# Mutations in an antibody Fv modelled against a MoaD/ThiS family protein

## The starting complex

The target was a MoaD/ThiS family protein from Thermogladius, possibly a single domain of it. All structures and outcomes described here were computed, and none rests on a binding measurement.

Target sequence: MPRVKFMLWLKDKTGVSEEFISAGSLSELVNTLSSKYRVLDELYRRGELIVLVNGVSVNPAAPVSLKEEDEVVLLPPVSGG

Starting Fv: VH: QVQLVQSGAEVKKPGSSVKVSCKASGGKIEDYLLSWVRQAPGQGLEWMGWIFLVIDKANYAQKFQGRVIITADESSNTAYMELNSLKSEDTAVYYCAKLEFLTNSPNYPHAAFTLGIWGQGTMVTVSS VL: DIVLTQTPLSLPVSLGDQASISCRSSQSLDDYYLSGGPHWYLQKPGQSPKLLIYKTSSRASGVPDRFSGSGSGTDFTLKISRVEAEDLGVYFCSQTTQGFESTFGAGTKLELK

Backbone model:
Amino acid sequence: MPRVKFMLWLKDKTGVSEEFISAGSLSELVNTLSSKYRVLDELYRRGELIVLVNGVSVNPAAPVSLKEEDEVVLLPPVSGG
Amino acid sequence: QVQLVQSGAEVKKPGSSVKVSCKASGGKIEDYLLSWVRQAPGQGLEWMGWIFLVIDKANYAQKFQGRVIITADESSNTAYMELNSLKSEDTAVYYCAKLEFLTNSPNYPHAAFTLGIWGQGTMVTVSS
Amino acid sequence: DIVLTQTPLSLPVSLGDQASISCRSSQSLDDYYLSGGPHWYLQKPGQSPKLLIYKTSSRASGVPDRFSGSGSGTDFTLKISRVEAEDLGVYFCSQTTQGFESTFGAGTKLELK
Repeated sequence: MPRVKFMLWLKDKTGVSEEFISAGSLSELVNTLSSKYRVLDELYRRGELIVLVNGVSVNPAAPVSLKEEDEVVLLPPVSGG
Repeated sequence: QVQLVQSGAEVKKPGSSVKVSCKASGGKIEDYLLSWVRQAPGQGLEWMGWIFLVIDKANYAQKFQGRVIITADESSNTAYMELNSLKSEDTAVYYCAKLEFLTNSPNYPHAAFTLGIWGQGTMVTVSS
Repeated sequence: DIVLTQTPLSLPVSLGDQASISCRSSQSLDDYYLSGGPHWYLQKPGQSPKLLIYKTSSRASGVPDRFSGSGSGTDFTLKISRVEAEDLGVYFCSQTTQGFESTFGAGTKLELK
């Protein structure tokens, strides 16, 4: 299962720093997490959910396949404000 | 408001090294992606690399790989760029710049990462 | 690597003129969620670059509405509807990759005739 890491203040809202999610695609993973965590749903709908797959920024809605060994990092907006 | 203040101008000999500092105020550098960009006299802007403490990584442009080291000191809220084995063509103004997440809320497709906050620049002159 | 080609390199104007600056990319900049661009900067003499436009057409905070950006694919334009003295300087287009790497056009110098 892909490993999901919640960075910065997201982990305070999710209550965990990481989680393994059964998902074959990024869109499936994001839908699962958005259903589970209101904060992630809100960021996703506003286009403010930052998603890194193995260190590369990707569109969370893109048709990206996920492998068992993939690391997905979720970040809130990282602006200086 | 976030501000980036850089160290003063330097004159260096070929073969030496320079270390330029970039001190942040109005925020903490452990939350930033800081890029280094240089501009030779009369020339355009050239990206050198970044440091992103949130994911504990630095990344360098291929041209500078092996010569540039980008670091940060959280206790002083300061980032550093060190360029080694200096040549005359390294004469330039060196900028640090903070990556911003910008959105024209609620305009989802218009959100972007861009270098929104720049230091004042540091002139480095390499002459024999 | 994405190459950005700006035209013209020099654009002489009178105050009050319209100005138009082109940025052409070597690859499409469409469909890059939070990456891509182009972004536009103004660098006045002796100053660092300042962001004007991000993601093709969005104005940064405090940027007057006489600045507008447009385009898609590989062809993009920055327009200034009525040039003021404070608008003089060098304009750069830029893009940011998914790995947070930036590239820049060569610049367009907006200057008085």

Residues are numbered sequentially along each chain, without an antibody numbering scheme.

In CDR-H2, VH Phe52 rested on target Leu75, and VH Val54 on target Met7 and Leu8. In CDR-H3, VH Phe101, Tyr108 and Phe113 met target Glu48, Gly47 and Ile50, respectively. VL Leu34 also touched target Ile50, while VL Tyr33, Gln98 and Phe100 together covered target Leu49, Leu52 and the loop from Val56 to Pro60. Each mutant was built on and compared with the reference, the best design up to that point.

## Contacts across the target's strands and loops

The first mutant combined VH G26N/I55F/F113L with VL F100L. VH Gly26 had no stable contact, VH Ile55 grazed target Leu52, VH Phe113 lay on target Ile50, and VL Phe100 on target Leu52 and Ser57. It scored below the reference and gave no reliable binding mode. Replacing aromatic rings with leucine may have thinned the packing, although the mutations could not be judged separately.

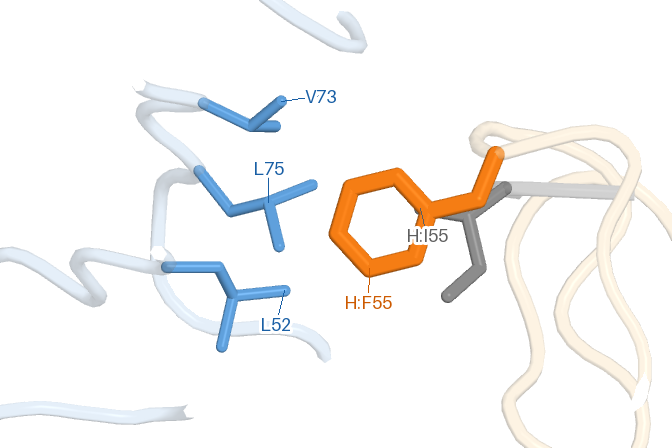
VH I55F beside target Leu52, Val73 and Leu75, with the old side chain gray, the new one orange and target residues blue, as in all close-ups. Here and below, any dashes link polar atoms that lie close in one sampled model; the text follows the consensus of the predictions, so the two can differ.

VH F101N was paired with VL Q98N. VH Phe101 had leaned on target Glu48, while VL Gln98 had packed against target Val56 and Ser57 and hydrogen-bonded to the Ser57 backbone. The calculation strongly disfavored the pair, and the Fv could not be placed with confidence. Asparagine lacks both the nonpolar face of phenylalanine and the reach of glutamine, and either loss could have mattered.

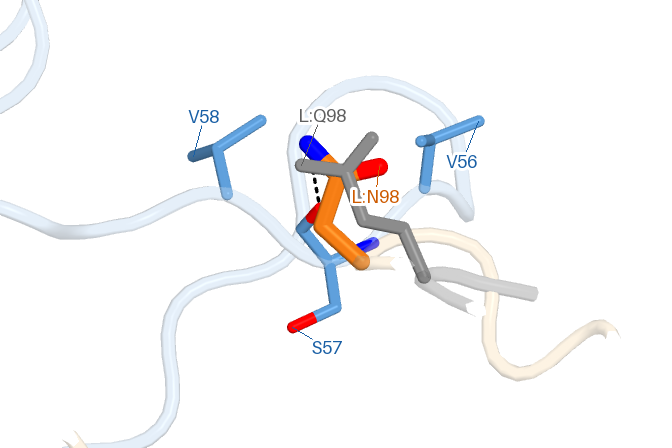
VL Q98N with target Val56, Ser57 and Val58.

VH V54A with VL Y33R replaced the valine on target Met7 and Leu8 and the tyrosine that bonded to the target Leu49 backbone and covered Val58 to Pro60. The prediction was essentially unchanged, and the reference was kept. In a shifted pose, VH Ala54 still touched target Met7 and made a backbone hydrogen bond to Lys5, whereas VL Arg33 had no lasting partner. New CDR-H3 contacts with target Leu75, Pro77 and Val78 may have offset the losses, which included VH Phe113 on target Ile50.

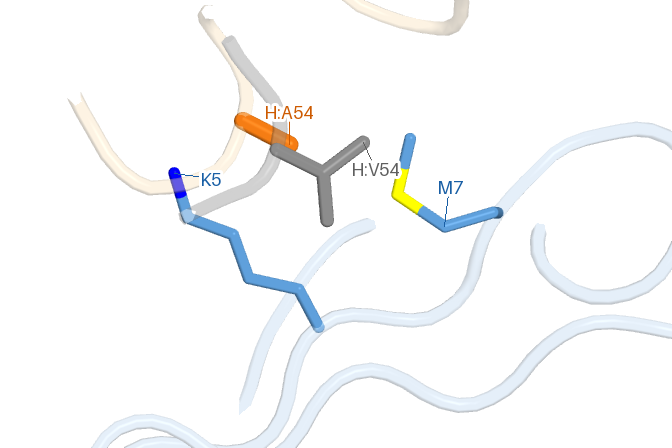
VH V54A near target Lys5 and Met7, with the old binder laid onto the new pose.

## CDR-H3 and the light-chain loops

VH T103P changed a CDR-H3 residue that made no persistent contact. It was computed to be favorable and became the reference. The proline made no steady contact either, but the Fv moved: VH Asn104 gained a hydrogen bond to the target Gly47 backbone, VH Phe113 went from target Ile50 to Ser57, and VL Tyr32 reached target Val58. VH Tyr108 left target Gly47, and VL Tyr33 left target Asn59. Proline restricts the backbone, so the benefit probably came indirectly, through loop shape.

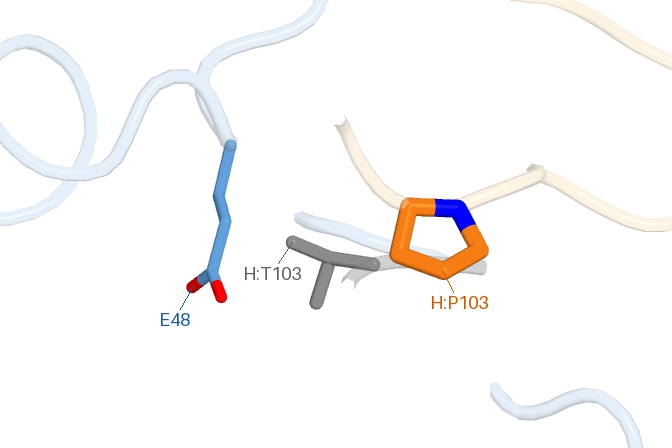
VH T103P near target Glu48.

VH I55T/F101Y was combined with VL Y32F/F100L. In the new reference, VH Ile55 touched target Val73, VH Phe101 target Ile50, and VL Phe100 target Leu52. VL Tyr32 lay on target Val58 and Asn59, bonding to the latter's backbone. This mutant came out far behind in the prediction, without a dependable pose. Both VH mutations brought hydroxyl groups to hydrophobic contacts, one possible cause among several.

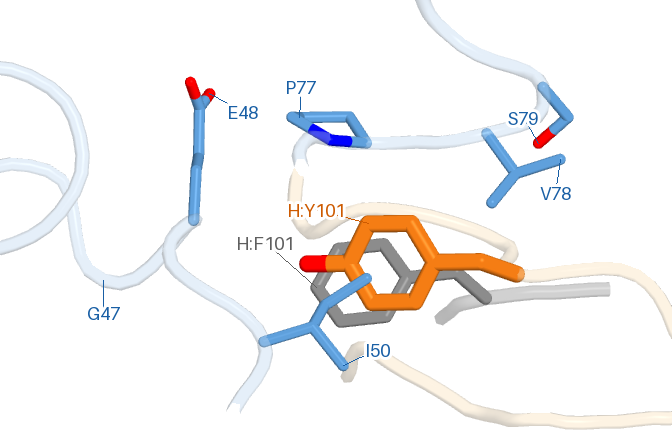
VH F101Y with target Gly47, Glu48, Ile50 and Pro77 to Ser79.

VH F101Y was also tested with VL Y32G, again altering the residues on target Ile50 and on Val58 and Asn59. The combination was computed to be highly unfavorable, and its placement was uncertain. The added hydroxyl may have fitted poorly near target Ile50, but removing the VL tyrosine side chain was an equally plausible explanation.

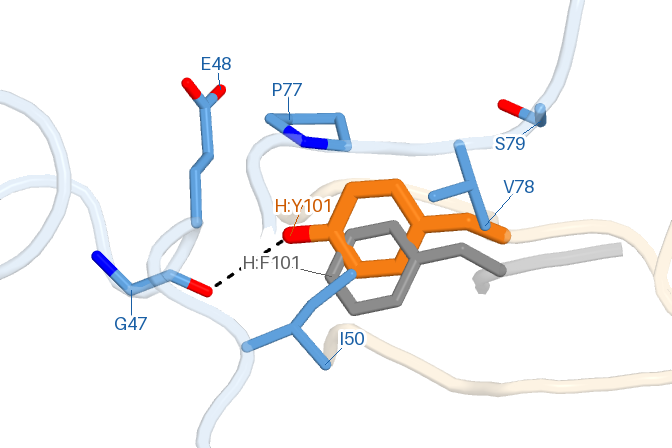
VH F101Y beside target Glu48, Ile50 and Val78.

## CDR-H2 on the target's strands

VH I55K alone replaced the isoleucine resting on target Val73. It scored far below the reference and yielded no credible complex. The likely difficulty was a charged side chain on a nonpolar strand surface, where it would lose hydration.

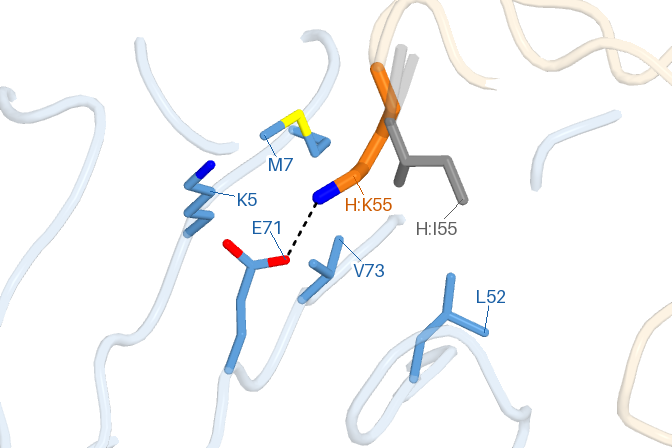
VH I55K among target Lys5, Met7, Leu52, Glu71 and Val73.

VH F52W enlarged the ring that lay against target Leu52. The calculation disfavored it. The indole covered both target Leu52 and Leu75, but the hydrogen bonds from VH Asn104 to target Gly47 and from VL Tyr32 to target Asn59 disappeared. In this background, the extra packing apparently did not make up for losses elsewhere.

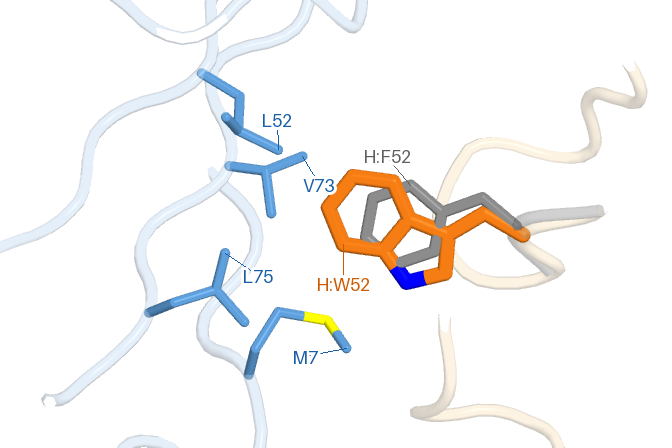
VH F52W with target Met7, Leu52, Val73 and Leu75, with the old binder laid onto the new pose.

## The target's Gly47 and Ser57 loops

VH N104R was joined by VL Y32F/G99F/F100Y. VH Asn104 had bonded to target Gly47, VL Tyr32 had engaged target Val58 and Asn59, VL Gly99 had brushed target Val56, and VL Phe100 had rested on target Leu52. The set was expected to hurt severely, and no trustworthy pose emerged. Arginine near target Arg46 or added bulk in CDR-L3 could have been responsible.

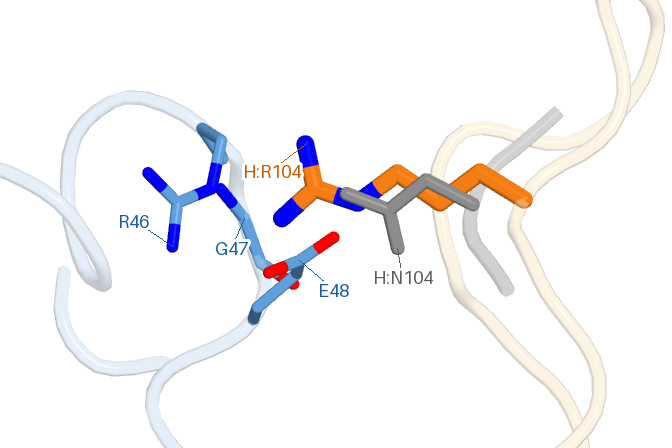
VH N104R near target Arg46, Gly47 and Glu48, with the mutant laid onto the earlier design's pose.

VH A111Y put a large ring in place of an alanine that only skimmed target Ser57. It came out behind in the prediction. The tyrosine reached target Ile50, but the pose moved and VH Asn104 lost its bond to target Gly47, suggesting that the ring fitted only by displacing the loop.

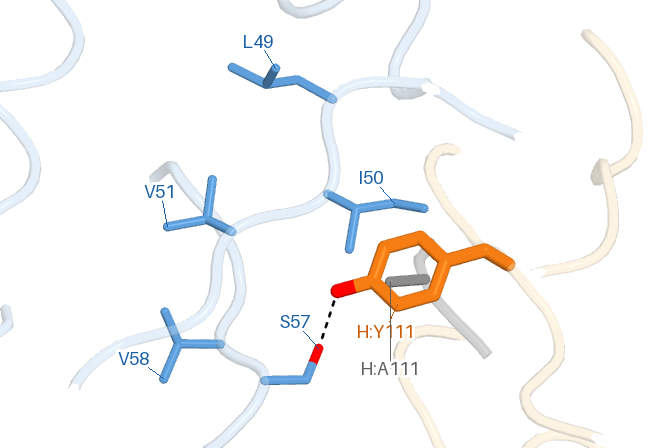
VH A111Y with target Leu49, Ile50, Val51, Ser57 and Val58, with the old binder laid onto the new pose.

VH F113M with VL Y33A removed a ring lying on target Ser57 and another in marginal contact with target Val56. This pair was computed to be unfavorable. The methionine only grazed target Ser57, and the alanine had no steady contact. As the Fv shifted, VL Tyr32 lost its packing on target Val58 and its bond to Asn59, and VL Gln98 lost a bond to target Ser57. One or both rings may have helped hold the Fv against this loop.

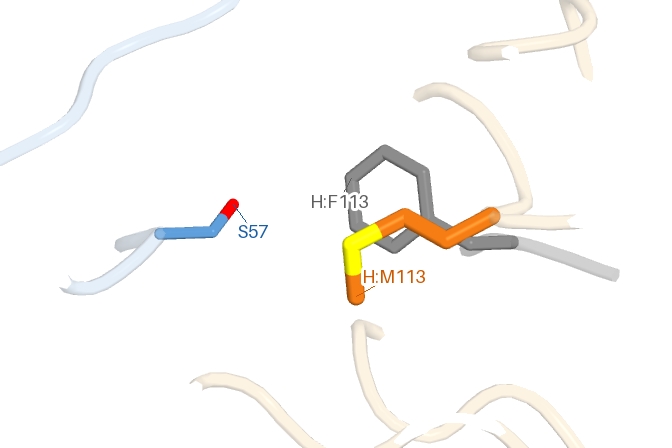
VH F113M beside target Ser57.

## The patch around target Met7 and Leu8

VH F52V/V54L shrank the side chain on target Leu52 and lengthened the one on target Met7. It scored well below the reference, with no convincing binding mode. Both residues stayed hydrophobic, so shape was the probable problem, whether a gap at VH 52 or crowding at VH 54.

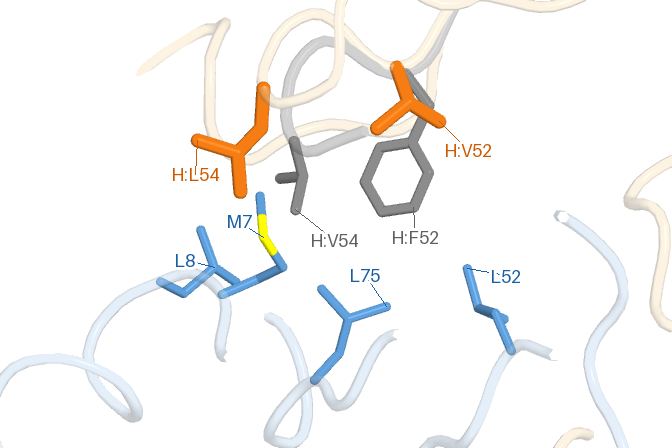
VH F52V/V54L with target Met7, Leu8, Leu52 and Leu75, with the mutant laid onto the earlier design's pose.

VH D31W, in CDR-H1, replaced an aspartate touching target Leu8. It was expected to hurt. Tryptophan kept that contact without gaining another partner, while the pose changed and the bond from VH Asn104 to target Gly47 was lost. Its bulk may have pushed the Fv out of position.

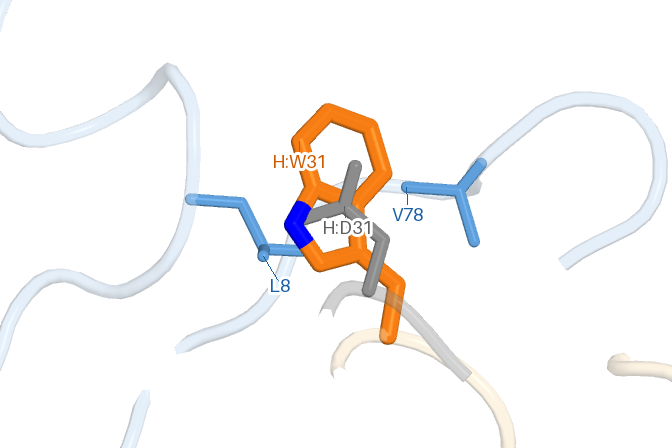
VH D31W near target Leu8 and Val78.

## CDR-H3 between target Gly47 and Pro60

VH N104Y/F113W replaced the asparagine bonded to target Gly47 and the phenylalanine on target Ser57. The calculation strongly favored the pair, which became the reference. VH Tyr104 made a backbone-to-backbone hydrogen bond with target Gly47, packed on Gly47, Asn59 and Pro60, and bonded to the Val58 backbone. VH Trp113 spanned target Ile50 and Ser57 and hydrogen-bonded to the serine.

In the adjusted pose, VH Phe101 and Pro103 met target Glu48, and VH Val2 met target Gly80. VL Tyr32 gave up target Val58 and its bond to Asn59, and VL Gln98 lost a bond to target Ser57. Tyrosine and tryptophan each offer a broad face and a hydrogen-bond donor, which probably suited this partly polar surface, but their contributions were not separated.

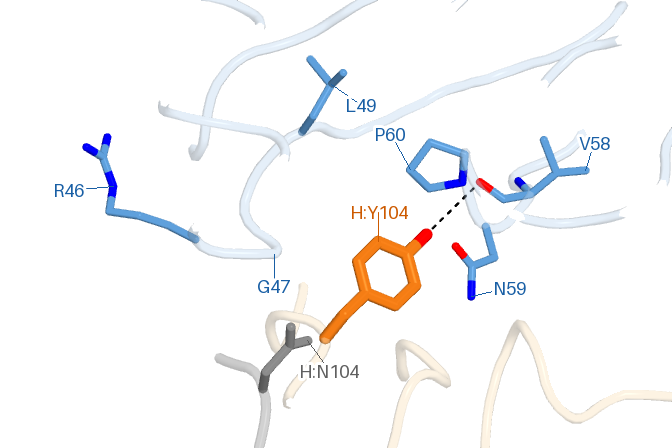
VH N104Y with target Arg46, Gly47, Leu49, Val58, Asn59 and Pro60.

VH F52W/A111S was combined with VL S35P/G99T. Of the original residues, only VH Phe52 had a steady contact, now with target Leu75. The mutant came out ahead in the prediction, and all its mutations were retained. VH Trp52 covered target Leu52 and Leu75, and VH Ser111 packed on target Val58 and bonded to the Asn59 backbone. VL Thr99 lightly touched target Gly55 and Val56, VL Pro35 made no stable contact, and VH Tyr104 extended to target Tyr44. Since VH F52W alone had been disfavored, either the remodelled interface accommodated it better or the other mutations outweighed its cost.

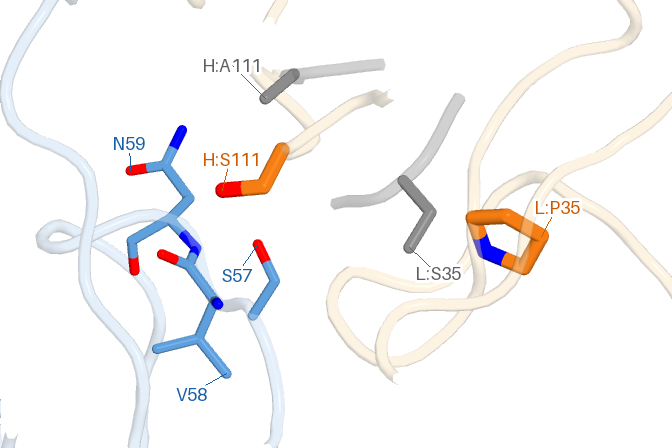
VH A111S and VL S35P with target Ser57, Val58 and Asn59.

## The resulting interface

The best design carried VH F52W/T103P/N104Y/A111S/F113W and VL S35P/G99T. It scored far above the starting Fv, and its interface was predicted with confidence.

Final Fv: VH: QVQLVQSGAEVKKPGSSVKVSCKASGGKIEDYLLSWVRQAPGQGLEWMGWIWLVIDKANYAQKFQGRVIITADESSNTAYMELNSLKSEDTAVYYCAKLEFLPYSPNYPHSAWTLGIWGQGTMVTVSS VL: DIVLTQTPLSLPVSLGDQASISCRSSQSLDDYYLPGGPHWYLQKPGQSPKLLIYKTSSRASGVPDRFSGSGSGTDFTLKISRVEAEDLGVYFCSQTTQTFESTFGAGTKLELK

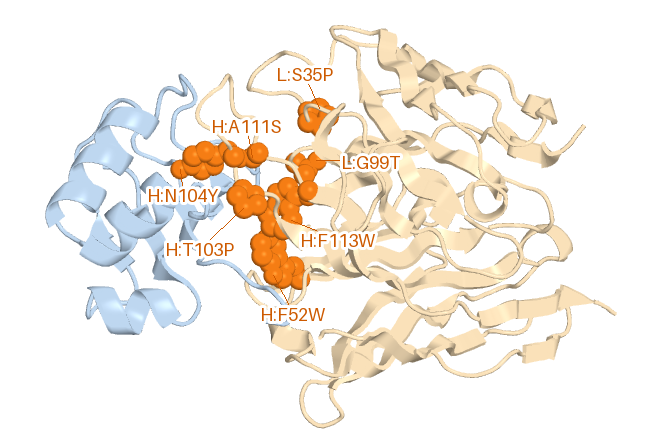
The final complex, with the target pale blue, the binder pale orange and side chains that differ from the start as orange spheres.

## What the predictions favored for this target

The predictions favored nonpolar cover for target Met7, Leu8, Leu52 and Leu75, supplied by an aromatic residue at VH 52, valine at VH 54 and isoleucine at VH 55. VH Phe101 covered target Glu48 and Ile50, and VH Pro103 probably shaped CDR-H3.

On the loops bearing target Gly47 and Ser57 to Pro60, the calculation preferred packing combined with hydrogen bonds, often to the backbone. These came from the aromatic pair VH Tyr104 and Trp113, the small polar VH Ser111, the backbone of VH Pro109, and VL Gln98. VL Phe100 added packing on target Ser57, and VL Tyr32 and Tyr33 covered target Ala62 to Val64.

The clearest mutations to avoid were lysine at VH 55, tyrosine at VH 111 and tryptophan at VH 31, each disfavored alone. Mutants that replaced VH Phe101 or VL Phe100, or put a nonaromatic residue at VH 52 or VH 113, also fell behind, although always alongside other mutations. Added bulk was not favored when it came at the cost of the hydrogen bond to target Gly47.